Designing a nanobody against a gammaproteobacterial antibiotic biosynthesis monooxygenase

The site on this antibiotic biosynthesis monooxygenase from Gammaproteobacteria posed a mixed chemical problem. Its helices and strands place hydrophobic side chains among acidic and basic ones, so a binder has to cover greasy surface without stripping water from charges it cannot pair.

Target sequence: MHYIFEVHIRPGYTPEQYADAWLRASRIIQQAPGAQGTRLHRKIGSPDVLLAIATWESKAARDAMEGEPQRAVQEIIESQAPFVDIHLIGEYEAPEWEVVP

Starting nanobody (VHH, 119 residues): QVQLQESGGGLVQAGGSLRLSCAASGFSYPPVGIGWYRQAPGKEREFVAAIIFGLFTKYADSVKGRFTISRDNAKNTVYLQMNSLKPEDTAVYYCAAKENWSPDSPYYWGQGTQVTVSS

The predicted pose of the binder on its target:
Amino acid sequence: MHYIFEVHIRPGYTPEQYADAWLRASRIIQQAPGAQGTRLHRKIGSPDVLLAIATWESKAARDAMEGEPQRAVQEIIESQAPFVDIHLIGEYEAPEWEVVP
Amino acid sequence: QVQLQESGGGLVQAGGSLRLSCAASGFSYPPVGIGWYRQAPGKEREFVAAIIFGLFTKYADSVKGRFTISRDNAKNTVYLQMNSLKPEDTAVYYCAAKENWSPDSPYYWGQGTQVTVSS
Repeated sequence: MHYIFEVHIRPGYTPEQYADAWLRASRIIQQAPGAQGTRLHRKIGSPDVLLAIATWESKAARDAMEGEPQRAVQEIIESQAPFVDIHLIGEYEAPEWEVVP
Repeated sequence: QVQLQESGGGLVQAGGSLRLSCAASGFSYPPVGIGWYRQAPGKEREFVAAIIFGLFTKYADSVKGRFTISRDNAKNTVYLQMNSLKPEDTAVYYCAAKENWSPDSPYYWGQGTQVTVSS
């Protein structure tokens, strides 16, 4: 499953500052059972908008991580809250249809 | 229009359990913060539990280990499972949501549901 959200960086903060925090939090989160990586992308044409795509073995695995949070992760994410706006795009199943080169 | 509708309150004996529900509608995106506050007579409204960024849960110390917050995104519904209830848990329970994490984003509130725990 894919967990997808946008991060909109507020004036006076930078995508690089958010990315540093995101990396620290994500390294801890990715140790949870069923984590299958996460990626942070800059939006083309809107350099202060980022897209996060996390992949999990299942929705149940991600929900279990959500229910058993690490204190260090909570502190990192809460420290970013004044500087960003988060838009949850949604939760998506693994690819059902795929075409590759 | 954003609306939050609580249900599941009632009277229960100490040591019992209740499950509160909050149905959320009218958000453009699923709210990044949604949870529960409570207010006992003559007291200020206090934080109980929340789901934050859909990433993790946060609990007030007084309910930790007894209450569990969960979410059904398909139903846009948040639940508060309250176990091992104590008379001190007697309050009006309010669902609250924040569409975005920014300080400028408004809180939305439900009408509240009464929980009464008898000894």

Every structure and binding verdict here came from computation, with no experiment behind it. Each round applied its replacements to the best design so far, the incumbent. Numbering runs sequentially along each chain rather than by an antibody scheme, and residues belong to the binder unless marked as the target's.

1. Y29N+L55F put a small amide in CDR1 and an aromatic ring in CDR2. The starting design had no reliable placement on the target, so the old residues had no assignable contacts. The predicted binding call was a loss. The variant could not be placed either, leaving the cause unknown.

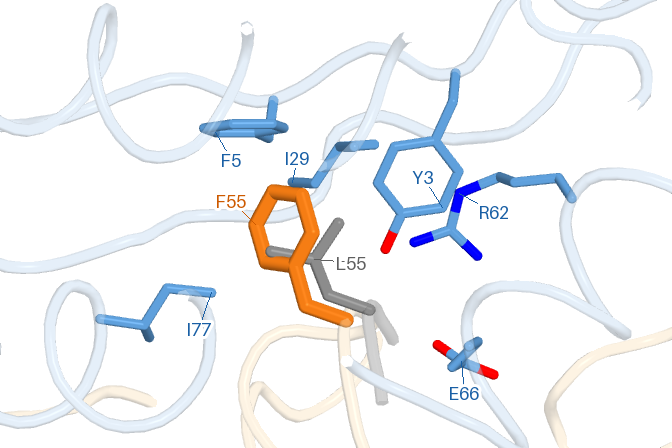
L55F near target Y3, I29, R62 and I77, with the old side chain gray, the new one orange and target residues blue. Throughout, dashed lines are the polar contacts of just the one model drawn; only those that persist from model to model count as bonds in the text.

2. E99H+N100S+P103N removed a charge, shortened an amide side chain to a hydroxyl and freed the backbone from a proline, all in CDR3. Applied to the incumbent, the set was predicted to disfavor binding. No dependable pose emerged to explain why.

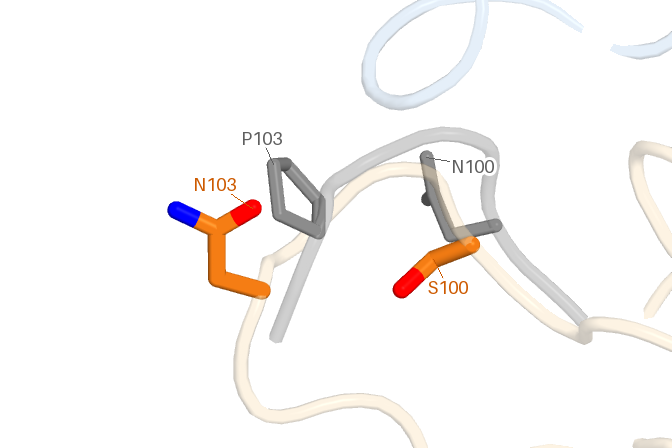
N100S and P103N, with the old binder laid onto the new pose and no target residue near enough to draw.

3. G54W+L55W+F56Y loaded CDR2 with large aromatics. The resulting nanobody was expected to bind about as tightly as the incumbent, and was not kept. Its placement stayed uncertain, so extra ring surface here was apparently not enough to define an interface.

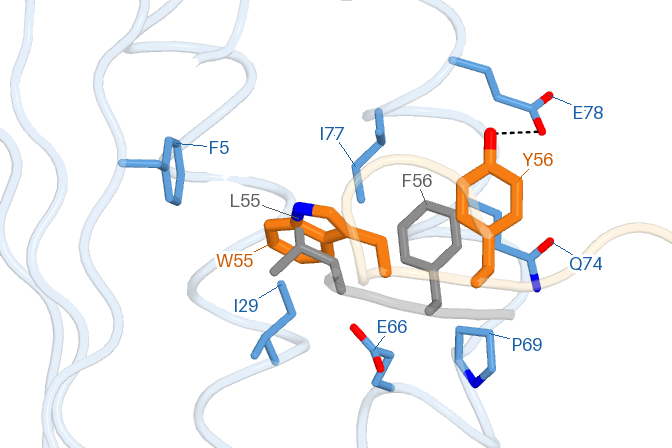
L55W and F56Y beside target I29, E66, Q74 and I77.

4. N100Y+W101V moved the aromatic bulk in CDR3 one position earlier. The computed effect on affinity was detrimental. With neither version docked convincingly, no contact could be blamed, and the starting design remained the incumbent.

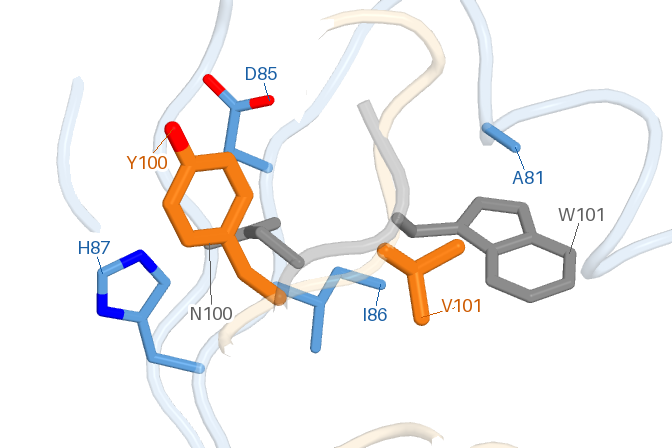
N100Y and W101V near target A81, D85, I86 and H87.

5. F53L+W101F trimmed an aromatic in each of CDR2 and CDR3 while keeping both positions hydrophobic. The modelled binding call was a gain, and the pair was carried forward. A credible pose now appeared, with L53 against target I86 and F101 against target A81. The smaller side chains may have let the loops seat more closely, though neither replacement was tested alone.

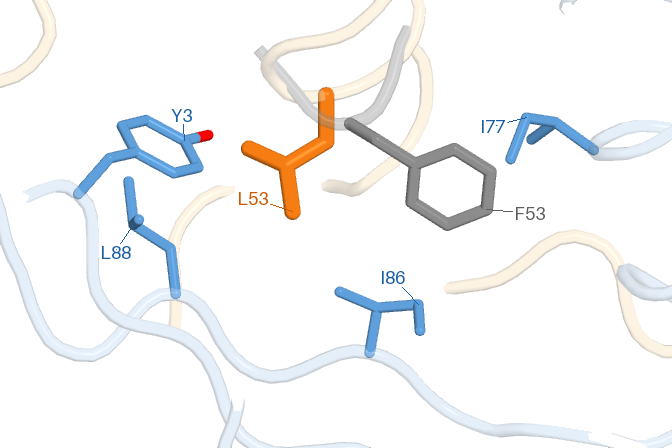
F53L among target Y3, I77, I86 and L88.

6. G54N+N100T changed a glycine whose backbone hydrogen-bonded to target R62 and E66, and an asparagine that rested on target D85 and bonded to the backbone of target I86. On this incumbent, the pair was predicted to disfavor binding. The pose became uncertain again, perhaps because those polar contacts had helped to hold it.

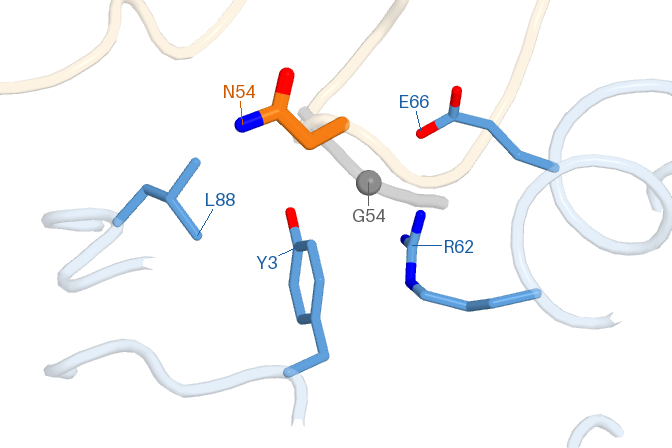
G54N, with the variant laid onto the earlier design's pose, near target Y3, R62, E66 and L88.

7. In Y29A+I51T+I52L, the old Y29 in CDR1 lay against target H87, while in CDR2 I51 grazed target E66 and I52 had no lasting contact. The result was modelled as a far looser binder than the incumbent, with no trustworthy pose. Losing the tyrosine ring was a plausible cause, as was disturbing the residues that support CDR2.

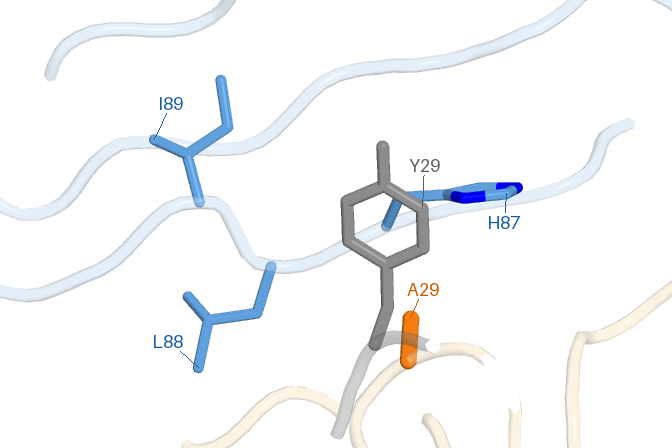
Y29A beside target H87, L88 and I89.

8. L53Y+G54I+L55R rebuilt the CDR2 tip, where L53 touched target I86, the G54 backbone bonded to target R62 and E66, and L55 touched target I77. The predicted effect on affinity was strongly detrimental, and the binder could no longer be placed reliably. Added bulk and a charge facing hydrophobic surface could both have contributed.

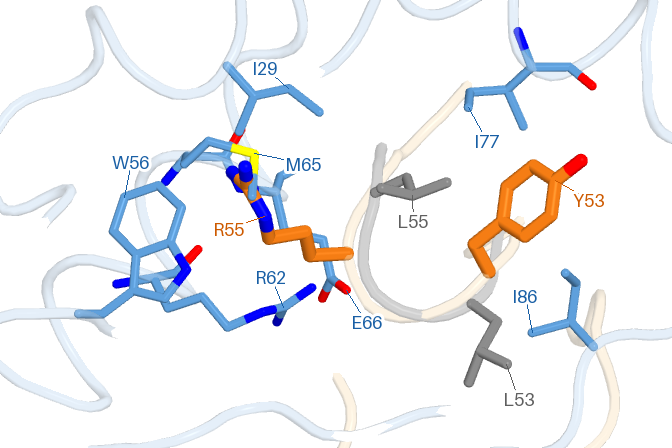
L55R and L53Y, with the variant laid onto the earlier design's pose, near target I29, M65, I77 and I86.

9. V32T+G54N+P103A touched all three loops. V32 had leaned on target I86, the G54 backbone had bonded to target R62 and E66, and P103 had brushed target P82. The predicted binding call was a large gain, making this the incumbent. A103 formed a main-chain hydrogen bond with target A81, N54 kept the backbone bond to target R62, and T32 made only light contact. Y29 gained target L88 and I89, and L55 moved from target I77 to M65, although L53 and N100 lost their holds on target I86. Alanine has the backbone NH that proline lacks, which may have helped, but the credit belonged to the set.

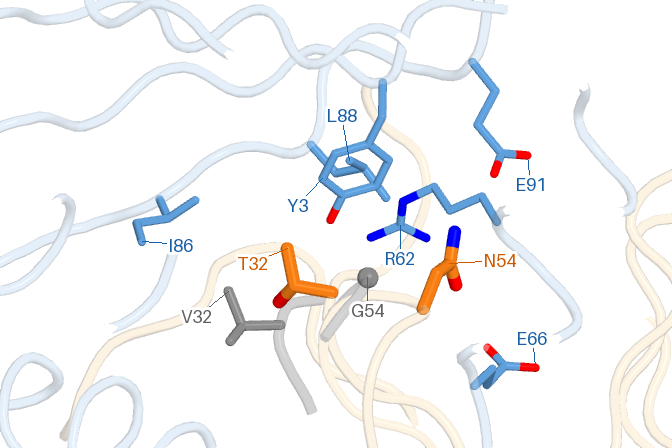
G54N and V32T with target R62, E66, I86 and L88.

10. I51F+N54R+D104E enlarged three residues: I51 skimmed target E66, N54 bonded through its backbone to target R62, and D104 formed a salt bridge with target R10. Applied to the incumbent, the set was computed to disfavor binding. F51 settled on target E66, E104 kept the bridge, and R54 paired with target E91 but also came close to target K59. That repulsion may have outweighed the added contacts.

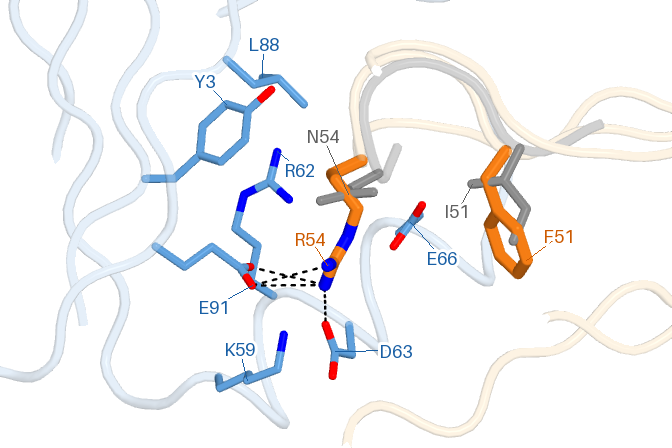
N54R and I51F near target K59, R62, E66 and E91.

11. L53Y+E99W+N100S came next. The L53 backbone bonded to target Y3, E99 just reached target I86, and N100 both packed and hydrogen-bonded with target D85 and H87. The variant was predicted to bind far more loosely than the incumbent. The pose shifted, with Y53 against target I77, E78 and A81, S100 bonded to target R10 and D85, and W99 without a steady partner. Y29 lost target L88 and I89. Both sets containing L53Y fared very poorly, suggesting that tyrosine was too large for the leucine's place.

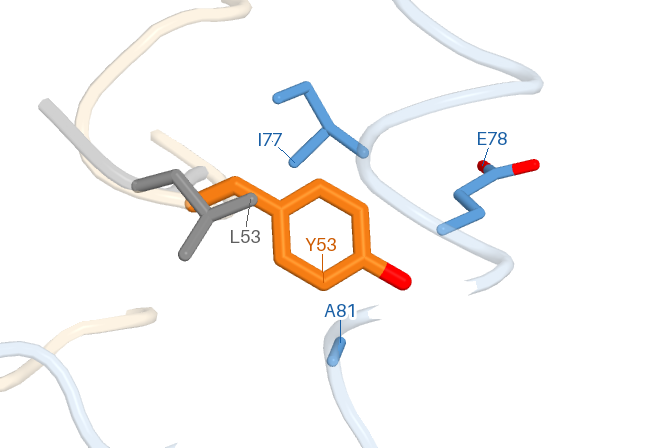
L53Y, with the old binder laid onto the new pose, beside target I77, E78 and A81.

12. S28T+G33N+N100T changed two CDR1 residues with no stable target contact, plus the asparagine bonded to target D85 and H87. The expected effect on affinity was beneficial, and all three were kept. T100 lay against both target residues and retained the bond to H87, while T28 and N33 stayed off the target. T32 gained target H87 and L53 gained target I86 and L88, though Y29 left target L88. The loops may have fitted the strand better. Since G54N and N100T had lost together in round 6, their value seemed to depend on the surrounding sequence.

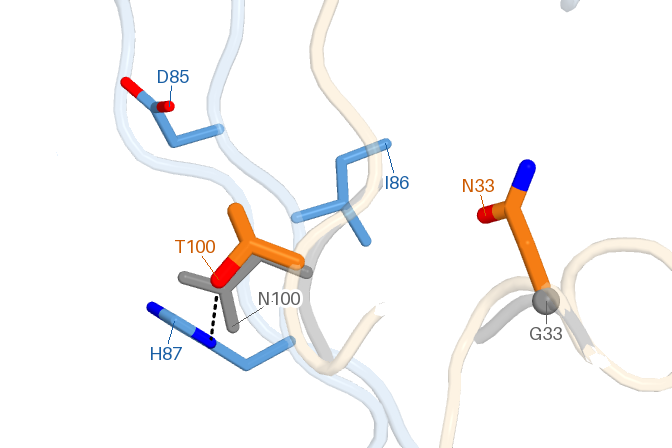
N100T and G33N with target D85, I86 and H87.

13. P30F+N54D+F101M replaced a proline resting on target L88, the asparagine bonded to target R62, and a ring set against target I77, A81 and I86. The computed binding call was a large loss. F30 added a main-chain bond to target L88. D54 bridged to target K59 and R62 but sat near the target's acidic D63 and E91, and M101 no longer reached target A81. Poorer packing at 101 was one possible cause. Another was charge at 54, where either sign had now met a like charge.

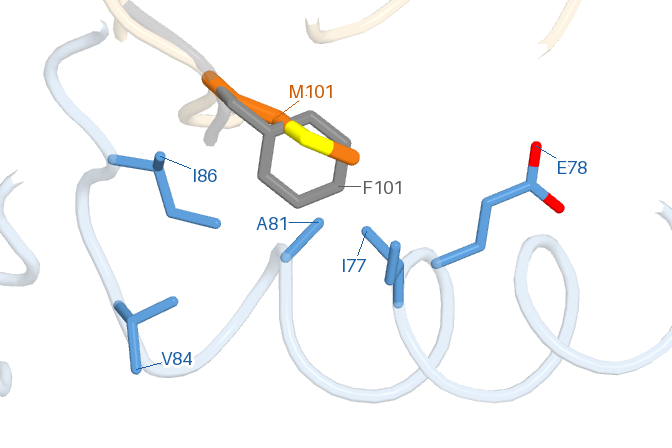
F101M among target I77, A81, V84 and I86.

14. K58N+S102Y altered a CDR2 lysine that lay along target Q74 and salt-bridged to target E78, and a CDR3 serine touching target D85. The pair was predicted to disfavor binding relative to the incumbent. N58 hydrogen-bonded to target Q74 and E78, and Y102 spread over target R10, P82 and D85, but T32 lost its packing and T100 its hydrogen bond at target H87. The new contacts probably did not repay these losses and the missing salt bridge.

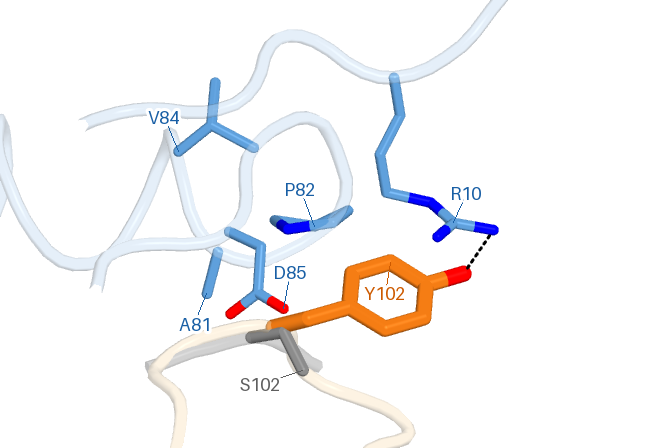
S102Y beside target R10, P82 and D85.

15. L55D+S102Y combined the same replacement of the serine on target D85 with a change to the leucine covering target I29, M65 and I77. The product was expected to be a far looser binder than the incumbent, and had no convincing pose. Since Y102 had allowed a pose in the previous round, suspicion fell on the aspartate, which is costly to bury among hydrophobic side chains.

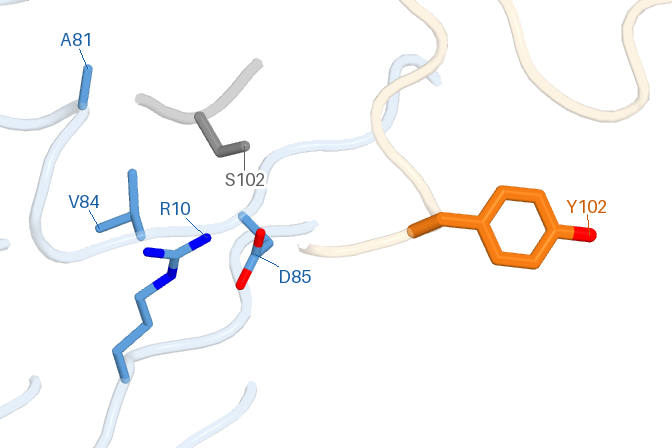
S102Y, with the variant laid onto the earlier design's pose, near target R10, A81, V84 and D85.

16. In N54G+F101Y+A103V, the old N54 bonded to target R62, F101 covered target I77, A81 and I86, and A103 touched target A81 and P82 with a main-chain bond to the former. The modelled effect on affinity was detrimental. G54 and Y101 preserved their predecessors' contacts, but V103 lost the hydrogen bond, L53 left target L88 and L55 left target M65. A branched valine may have hindered close backbone approach, or glycine may have loosened CDR2.

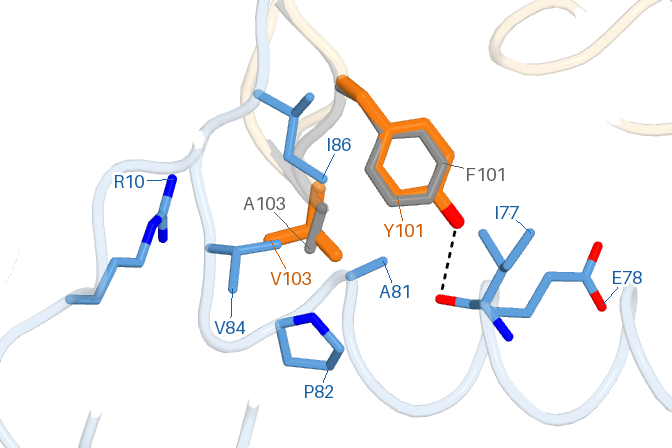
F101Y and A103V with target I77, A81, P82 and I86.

17. T32M+L55E+A103E changed the threonine on target H87 and L88, the leucine on target I29, M65 and I77, and the alanine on target A81 and P82. The predicted binding call was a large loss. M32 added target I86, and E103 kept the main-chain bond but stopped packing against target A81. E55 gave up the hydrophobic patch for a salt bridge with target R62. Every set that charged position 55 had done very badly, pointing to a need for a nonpolar residue.

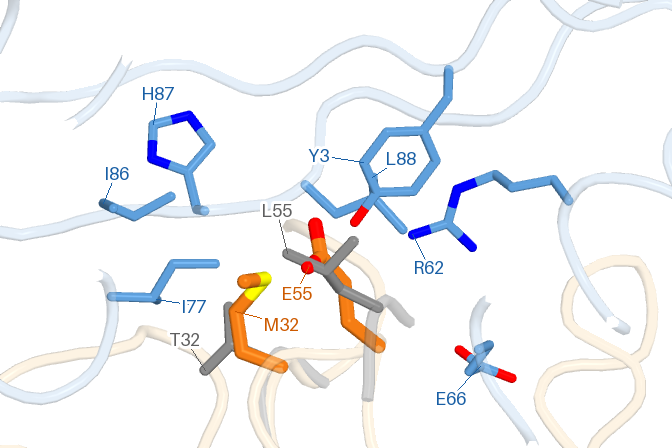
L55E and T32M near target R62, I77, I86 and L88.

18. T32P+N54Q+F101Y revisited the threonine on target H87 and L88, the asparagine bonded to target R62, and the ring on target I77, A81 and I86. The set was computed to be roughly binding-neutral, so the incumbent stayed. Y101 added a hydrogen bond to the backbone of target I77 and Q54 reached target L88, while P32 made only glancing contact. Gains and losses may have cancelled, and tyrosine looked tolerable at 101.

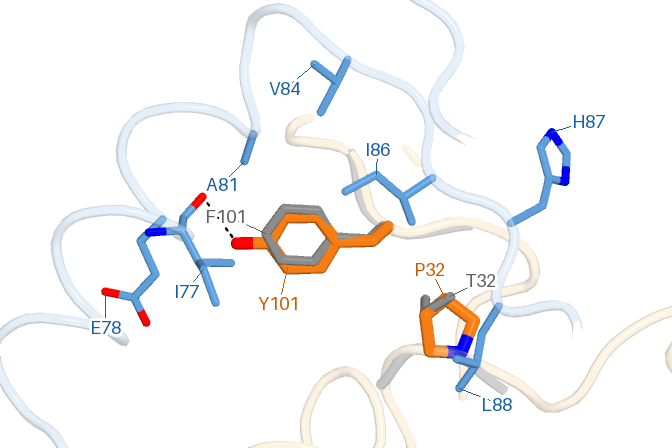
F101Y and T32P with target I77, A81, I86 and L88.

19. Y29F+K58I+T100N altered the tyrosine on target H87 and I89, the lysine paired with target E78, and the threonine on target D85 and H87. The variant was predicted to bind more loosely than the incumbent. F29 kept its packing and added target L88, but I58 touched only target Q74, and N100 lay on target H87 without a hydrogen bond. The lost polar contacts were the likeliest cause, consistent with the removal of K58 in round 14.

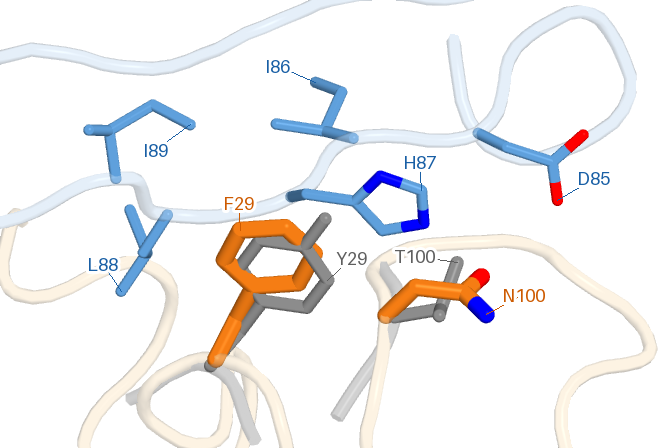
Y29F and T100N along target D85, H87, L88 and I89.

The best design overall came from round 12 and was predicted to bind far better than the start, with a confidently modelled interface. It carried S28T+V32T+G33N+F53L+G54N+N100T+W101F+P103A.

Final sequence: QVQLQESGGGLVQAGGSLRLSCAASGFTYPPTNIGWYRQAPGKEREFVAAIILNLFTKYADSVKGRFTISRDNAKNTVYLQMNSLKPEDTAVYYCAAKETFSADSPYYWGQGTQVTVSS

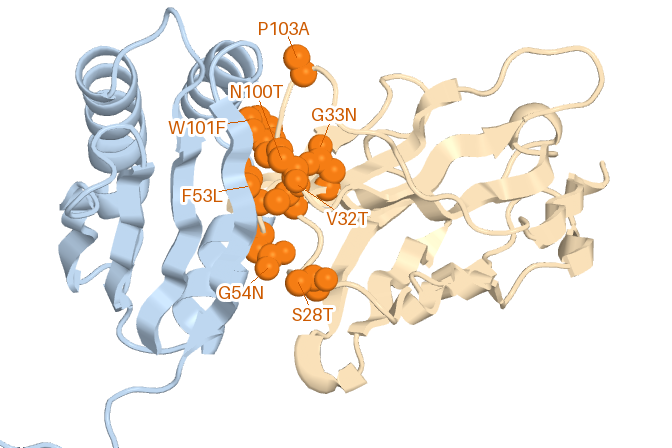
The whole final complex, with the target pale blue, the binder pale orange and side chains that differ from the start as orange spheres.

The predictions favored moderately sized hydrophobic residues at the center of the interface: leucine at 53 on target I86 and L88, leucine at 55 on target I29, M65 and I77, and phenylalanine or possibly tyrosine at 101 on target I77, A81 and I86. F56 added cover over target Q74 and I77, while Y29, P30, T32 and T100 lined the target strand from D85 to I89. Backbone hydrogen bonds ran from binder positions 53, 54, 101 and 103 to target Y3, R62, I86 and A81 respectively, with a neutral amide preferred at 54 and alanine at 103.

Around that center, the favored design paired K58 with target E78, D104 with target R10, and framework R71 with target D63, E66 and E91, despite like charges near D104 and R71. Because replacements always came in groups, the preferences at single positions remain inferences. On that basis, the predictions argued against charge at 54 or 55, tyrosine at 53, loss of the ring at 29 or 101, and removal of the lysine at 58, even where the variant picked up contacts elsewhere.